# Designing a minibinder against a SnoaL-like protein

The target is a SnoaL-like domain-containing protein from Pseudonocardiaceae.

Target sequence: MTATPETWIGRYYELCGAKDIDRAMEFWAPEGVLRFANFDPLVGRELIHSTLSELVNSWVKETHTLLNLWELTGGLVAFEMDVAFDRHDGQHVSVPGAAVCRVDGERFLEQRIYVDMAPVFAATAGV

Starting binder sequence: SAINYVIDWLAKLEGLAKSSPQPVFTILFEFAIMMLESLLELYSDDPEAAELIEEIIEDFEESKDSKDPEEKQRVAREAKKRLEELRARQ

The two are predicted to dock like this:
């Protein structure tokens, strides 16, 4: 039964890609912690909610493609994905990402996202 | 164009300085540094433009840890004006 984390995590990222952050928050524990790239952690679902709701306005569209997912002991889940961005200047950029999460049921207790966003914001990004 | 994309981002950053949650503004401010570093490479054969962009990056780096959103707003606004002047010289 390995499909359950792939299913609900995939749904979470589909909601994020659709900028439906209100519904995406249903996948977070109230005291969840989001660690995005090299930035300071976002502690608590309320702060995650307000931050992601504004952050998604930075691009026209984002699309996540889940590549590999591993269930580990202790409620740990690790996965890889490709994230594609449609920029406001019409450019299209894709970057790889990975995450290590601690989960309980269908909720993140913690999500640490490893991603290099510099190519997404390169001034010379290709089409 | 690359310089227009950066100018537009700086205008967005200037407009969001007082209306956004602090973590969002911090993230967007640091994205601007990534953009400016990429822009610097594009102007590597123009020493005057490269020096201007390097100065803008230094201003961003010096203010990125500031807790004063008005300071970051001024840095973004000044950078935008300087890049607009650079664009006009082209």
């Amino acid at each position: 039964m390995t499909a359950t984390p792939e299913t609900w995590i995939g749904r979470y990222y589909e909601l994020c890609g659709a900028k439906d952050i209100d519904r995406a928050m249903e996948f977070w524990a109230p005291e969840g912690v989001l660690r995005f790239a090299n930035f300071d952690p976002l502690v608590g679902r309320e702060l995650i909610h307000s931050t992601l709701s504004e952050l998604v306005n930075s691009w026209v569209k984002e699309t996540h493609t889940l590549l590999n997912l591993w269930e580990l002991t202790g409620g740990l889940v690790a996965f890889e994905m490709d994230v594609a961005f449609d920029r406001h200047d019409g450019q299209h950029v894709s970057v790889p990402g990975a995450a290590v999460c601690r989960v309980d049921g269908e909720r993140f207790l913690e999500q640490r996202i490893y991603v290099d966003m510099a190519p997404v914001f390169a001034a010379t990004a290709g089409v | 164009s690359a310089i227009n994309y950066v100018i537009d981002w700086l205008a967005k950053l200037e407009g969001l300085a007082k209306s956004s949650p602090q973590p969002v503004f911090t993230i967007l401010f640091e994205f601007a540094i990534m953009m400016l570093e990429s822009l610097l490479e594009l102007y590597s054969d123009d020493p005057e433009a490269a020096e201007l962009i390097e100065e803008i990056i230094e201003d961003f780096e010096e203010s990125k840890d500031s807790k004063d959103p008005e300071e970051k707003q001024r840095v973004a606004r000044e950078a935008k004006k300087r890049l607009e002047e650079l664009r006009a010289r082209q």

All structures and binding effects here are model predictions, and experiments might show something different.

## Round 1: I27V + M34F

The binder replacements I27V + M34F come out far behind the starting design in the prediction. Both second-helix positions keep their partners: target F39 for position 27, and target M117 and A118 for position 34. Binder P21 loses target S50, but so small a change hardly explains the drop.

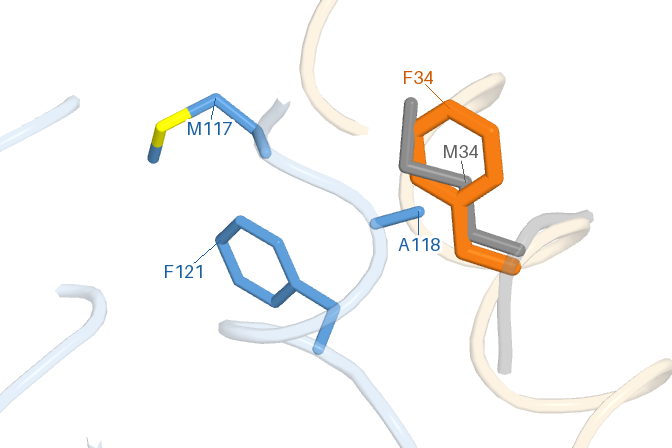
M34F beside target M117, A118 and F121, with the old side chain gray, the new one orange and target residues blue. Here and below, any dashes link polar atoms that lie close in one sampled model; the text goes by what most predictions agree on, which may be fewer bonds.

## Round 2: A2L + I27L + L42A

With A2L + I27L + L42A, the design falls behind in the prediction. Binder L2 still meets target A123, and L27 adds target L55 to F39. However, the short A42 gives up target T124, and binder S38 loses its hydrogen bond to the target's A123 backbone. These losses, with others around binder P21 and P23, may outweigh new hydrogen bonds to target S58.

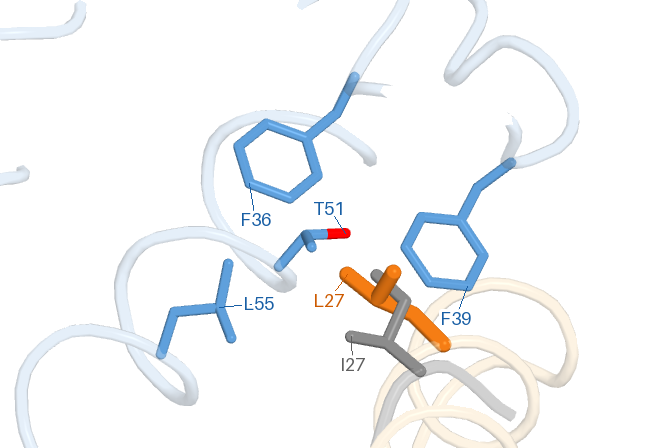
I27L with target F36, F39, T51 and L55.

## Round 3: V6L + F31Q

V6L + F31Q finishes far behind, with no reliable binding arrangement predicted. Binder V6 only grazed target A123, whereas F31 lay against target F36, F39, M117 and F121. Putting a polar amide among these hydrophobic side chains is the likelier cause.

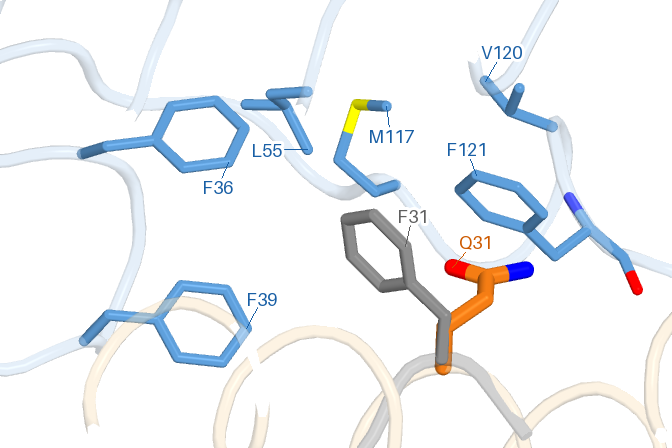
F31Q, overlaid on the earlier design's pose, with target F36, F39, L55, M117, V120 and F121.

## Round 4: S20A + M35V

The prediction puts S20A + M35V ahead, making it the running best. Binder loop position 20 gives up a marginal contact with target E54. The compact V35 still meets target F121, while binder I27 and L28 now reach target L55. A shorter side chain at 35 may let the second helix settle closer, although the two replacements cannot be separated.

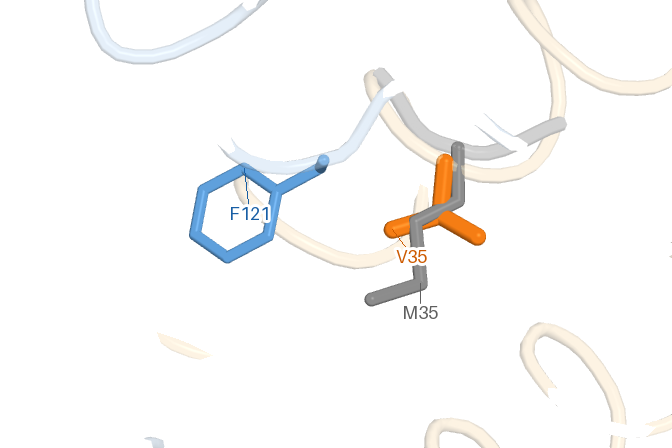
M35V beside target F121.

## Round 5: Y5I + W9V

Y5I + W9V lands far behind the running best, and the predicted complex is uncertain. In the binder's first helix, Y5 lay against target R87, D89 and F121, and W9 against target S58 and F121. Smaller, branched side chains probably cannot cover the surface those rings did.

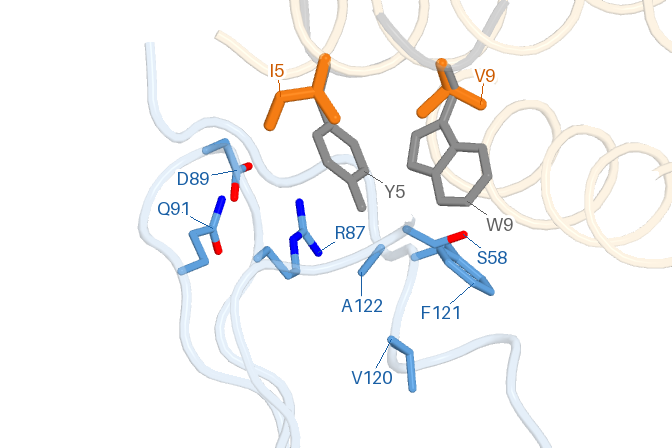
Y5I + W9V, overlaid on the earlier design's pose, with target S58, R87, D89, V120 and F121.

## Round 6: I27T + L39I

I27T + L39I also comes out far behind in the prediction, without a dependable docking position. Binder L39 only brushed target A123, but I27 rested on target F39 and L55. Threonine shortens that side chain and brings a hydroxyl to a greasy patch, making it the stronger suspect.

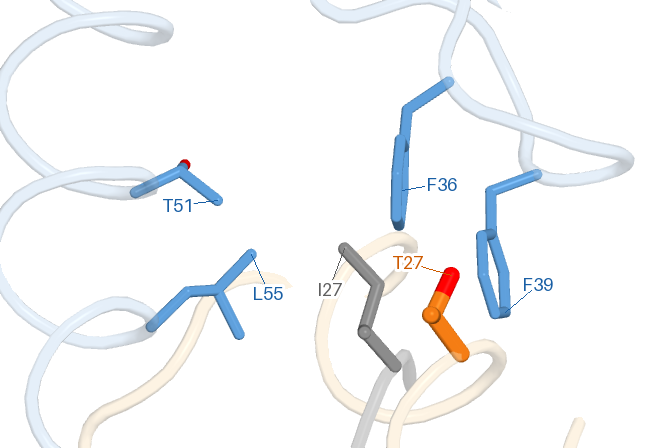
I27T, overlaid on the earlier design's pose, with target F36, F39, T51 and L55.

## Round 7: S1G + A2Q + L42Y

In the prediction, S1G + A2Q + L42Y trails the running best. Binder position 1 stays clear of the target, Q2 gains a hydrogen bond to the target's F121 backbone, and Y42 keeps target A123 but loses T124. Binder S38 switches its backbone partner from target A123 to F121, and I27 and L28 leave target L55. The added hydrogen bond apparently does not repay the lost packing.

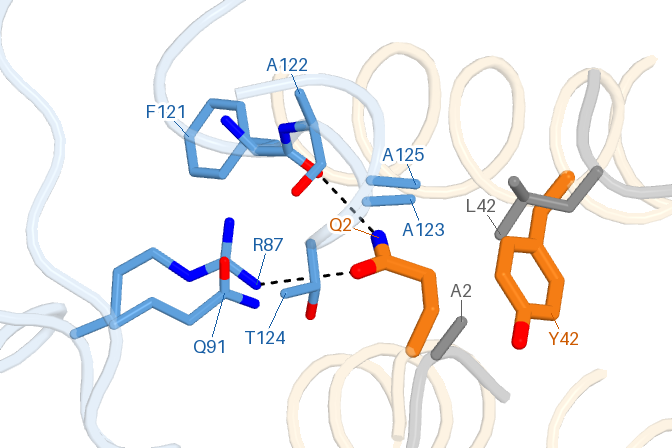
A2Q + L42Y with target F121, A122, A123 and T124.

## Round 8: A2Y + Y5V + E30P

A2Y + Y5V + E30P falls far behind, leaving no trustworthy predicted complex. Tyrosine adds bulk where binder A2 met target A123, and valine removes the ring beside target R87, D89 and F121. Proline, which lacks a backbone NH, may distort the second helix where E30 met target F39. Any of these could be responsible.

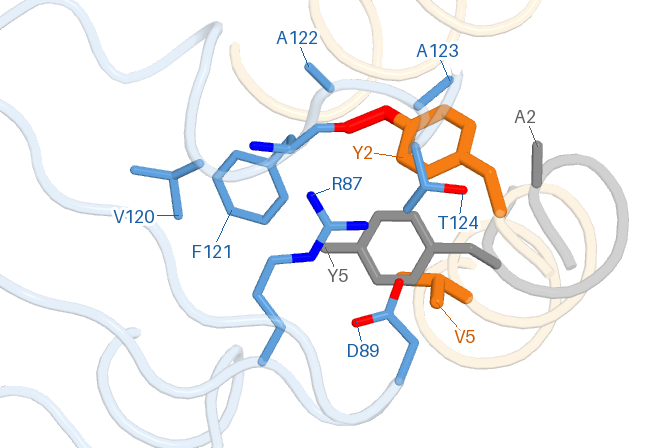
A2Y + Y5V with target R87, D89, F121, A123 and T124.

## Round 9: E30V + F31I

The prediction leaves E30V + F31I far behind. Binder V30 retains target F39, but I31 holds only target F39 and F121, losing the ring's contacts with F36, W59 and M117. Binder I27 also leaves target L55. Hydrophobic character alone seems insufficient at 31, where the breadth of a ring probably matters.

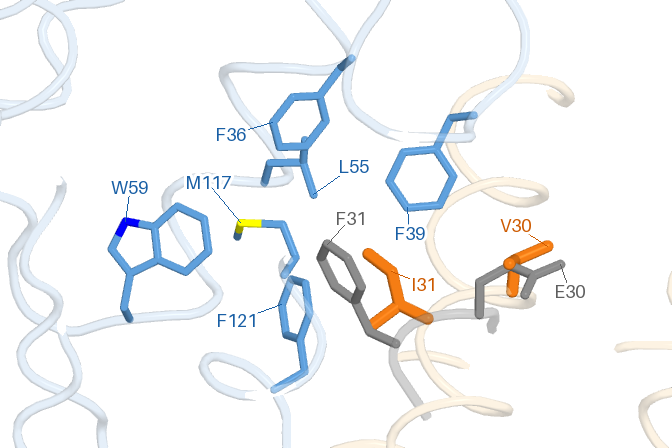
E30V + F31I with target F36, F39, L55, W59, M117 and F121.

## Round 10: Y5K + V35L

Y5K + V35L ends far behind, and its placement on the target is uncertain in the prediction. Lysine at binder position 5 might pair with target D89, but it also brings positive charge near R87 and offers F121 no ring. L35 adds bulk beside target F121, though the longer methionine once fitted there. Every variant lacking Y5 has lost badly, always with other replacements present.

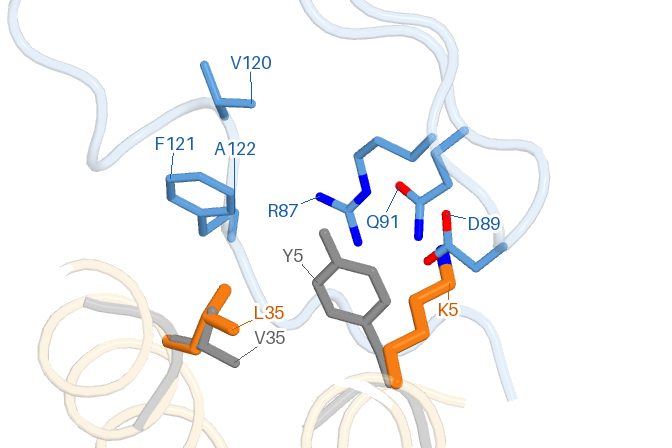
Y5K + V35L, overlaid on the earlier design's pose, with target R87, D89, V120 and F121.

## Round 11: P21S + F31W + V35A

P21S + F31W + V35A comes out about level with the running best in the prediction and is not kept. Binder W31 trades target F39 for L55 while retaining F36, W59, M117 and F121. A35 still meets target F121, but S21 loses the proline's contact with target S50. Gains and losses may cancel.

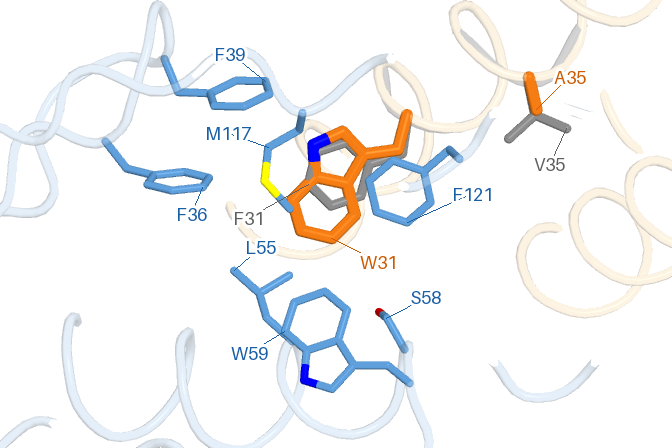
F31W + V35A with target F36, F39, L55, W59, M117 and F121.

## Round 12: V24A + F31W

V24A + F31W moves ahead in the prediction and becomes the running best. Binder W31 again reaches target L55 in place of F39. The smaller A24 keeps target E54 but loses T51, and binder M34 leaves target M117. The broad indole plausibly fills the hydrophobic patch better, but given the previous tie, its benefit may depend on the accompanying replacements.

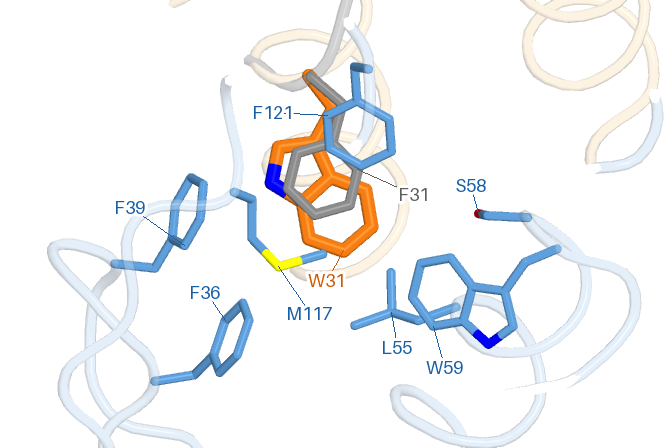
F31W with target F36, F39, L55, S58, W59, M117 and F121.

## Round 13: W9F + K12F + V35G

W9F + K12F + V35G comes out ahead in the prediction, and all three replacements are carried forward. Binder F9 preserves the contacts with target S58 and F121, and F12 rests against target N57, which lysine only skimmed. G35 has little contact with target F121, yet binder Y5 gains that residue, W31 gains target S58, and M34 recovers target M117. Removing the side chain at 35 may make room for its neighbors to close in.

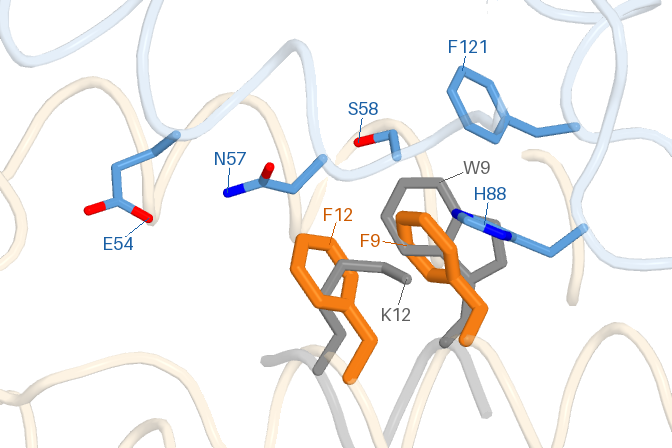
W9F + K12F with target E54, N57, S58, H88 and F121.

## Round 14: K18L + E30Q

K18L + E30Q roughly ties in the prediction, so the running best stands. Binder loop position 18 has no lasting target contact with either side chain. Q30 meets target F39 as glutamate did, suggesting that this contact does not need a charge.

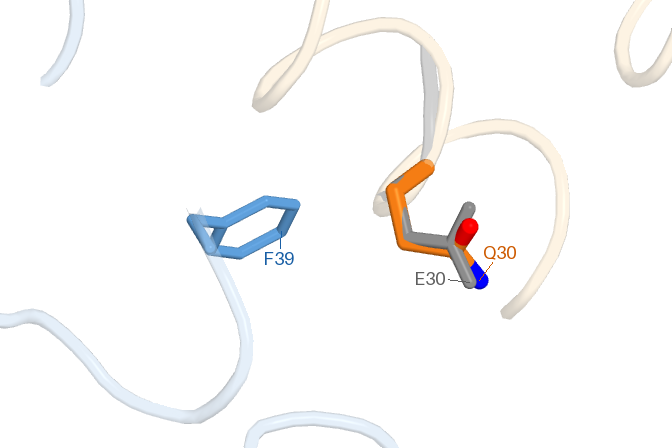
E30Q beside target F39.

## Round 15: P21N + F25M + M34Y

The prediction shows little difference for P21N + F25M + M34Y, which is set aside. Binder N21 hydrogen-bonds to target S50 and T51, where proline packed, and position 25 stays off the interface. Y34 keeps target M117 and A118 but loses F121. The new hydrogen bonds may merely offset lost packing and the cost of shedding water.

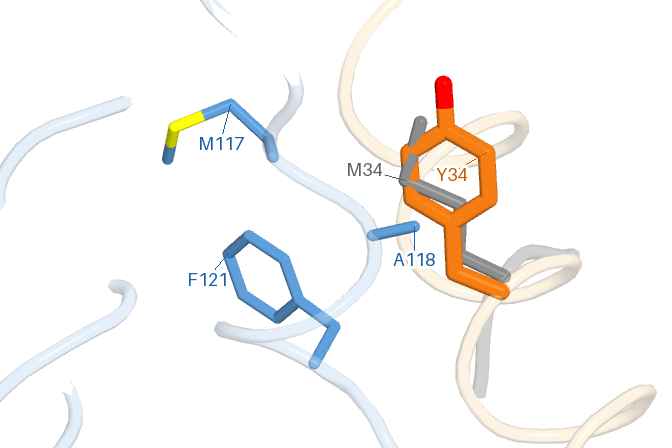
M34Y with target M117, A118 and F121.

## Round 16: E30Q + M34Y + Q73E

E30Q + M34Y + Q73E finishes about even in the prediction, leaving the running best in place. Binder Q30 again meets target F39, Y34 covers target M117 and A118 without F121, and position 73 in the fourth helix makes no sustained contact. Position 34 appears to tolerate a ring here, so aromatic bulk alone is an unlikely explanation for round 1.

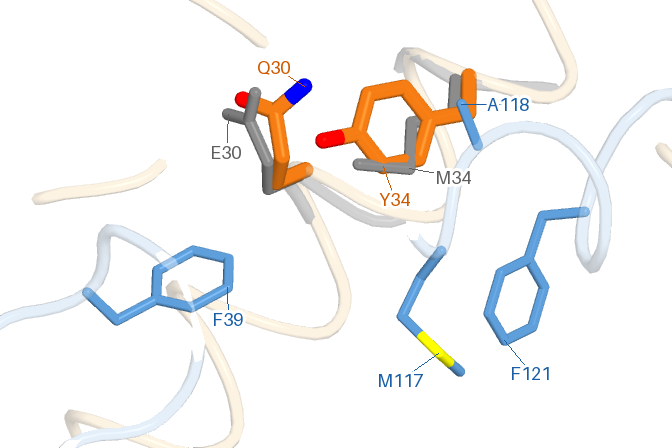
E30Q + M34Y with target F39, M117, A118 and F121.

## The resulting design

The overall best comes from round 13 and carries W9F + K12F + S20A + V24A + F31W + M35G relative to the start. It comes out far ahead of the starting design in the prediction, with a confidently modelled interface.

Final binder sequence: SAINYVIDFLAFLEGLAKSAPQPAFTILFEWAIMGLESLLELYSDDPEAAELIEEIIEDFEESKDSKDPEEKQRVAREAKKRLEELRARQ

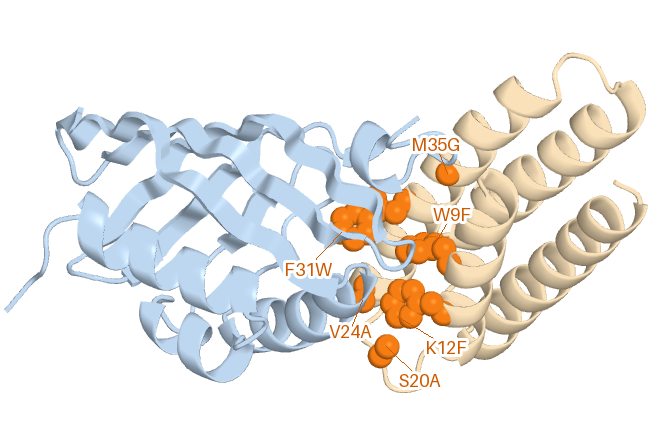
The whole final complex, with the target pale blue, the binder pale orange and side chains that differ from the start as orange spheres.

## What this target wants

The predictions favor broad hydrophobic packing, though every round combines replacements, so each preference is an inference. At the center, binder position 31 suits a large aromatic, with tryptophan spanning target F36, L55, S58, W59, M117 and F121. Binder I27 and L28 extend this cover over target L55, and I27 also meets F39. The first helix contributes rings: Y5 against target R87, D89 and F121, tryptophan or phenylalanine at 9 against target S58 and F121, and F12 against target N57.

Small residues at binder positions 20, 24 and 35 accompany the predicted gains. At the edge, the favored designs keep binder A2, S38 and L42 against the target's A122–T124 loop, with S38 bonded to the A123 backbone. There is more freedom at binder positions 21 (proline or asparagine), 30 (glutamate or glutamine) and 34 (methionine or tyrosine).

The predictions argue against removing the rings at binder positions 5, 9 and 31, shortening I27 or making it polar, putting proline into the second helix at 30, and giving up hydrophobic packing for additional hydrogen bonds.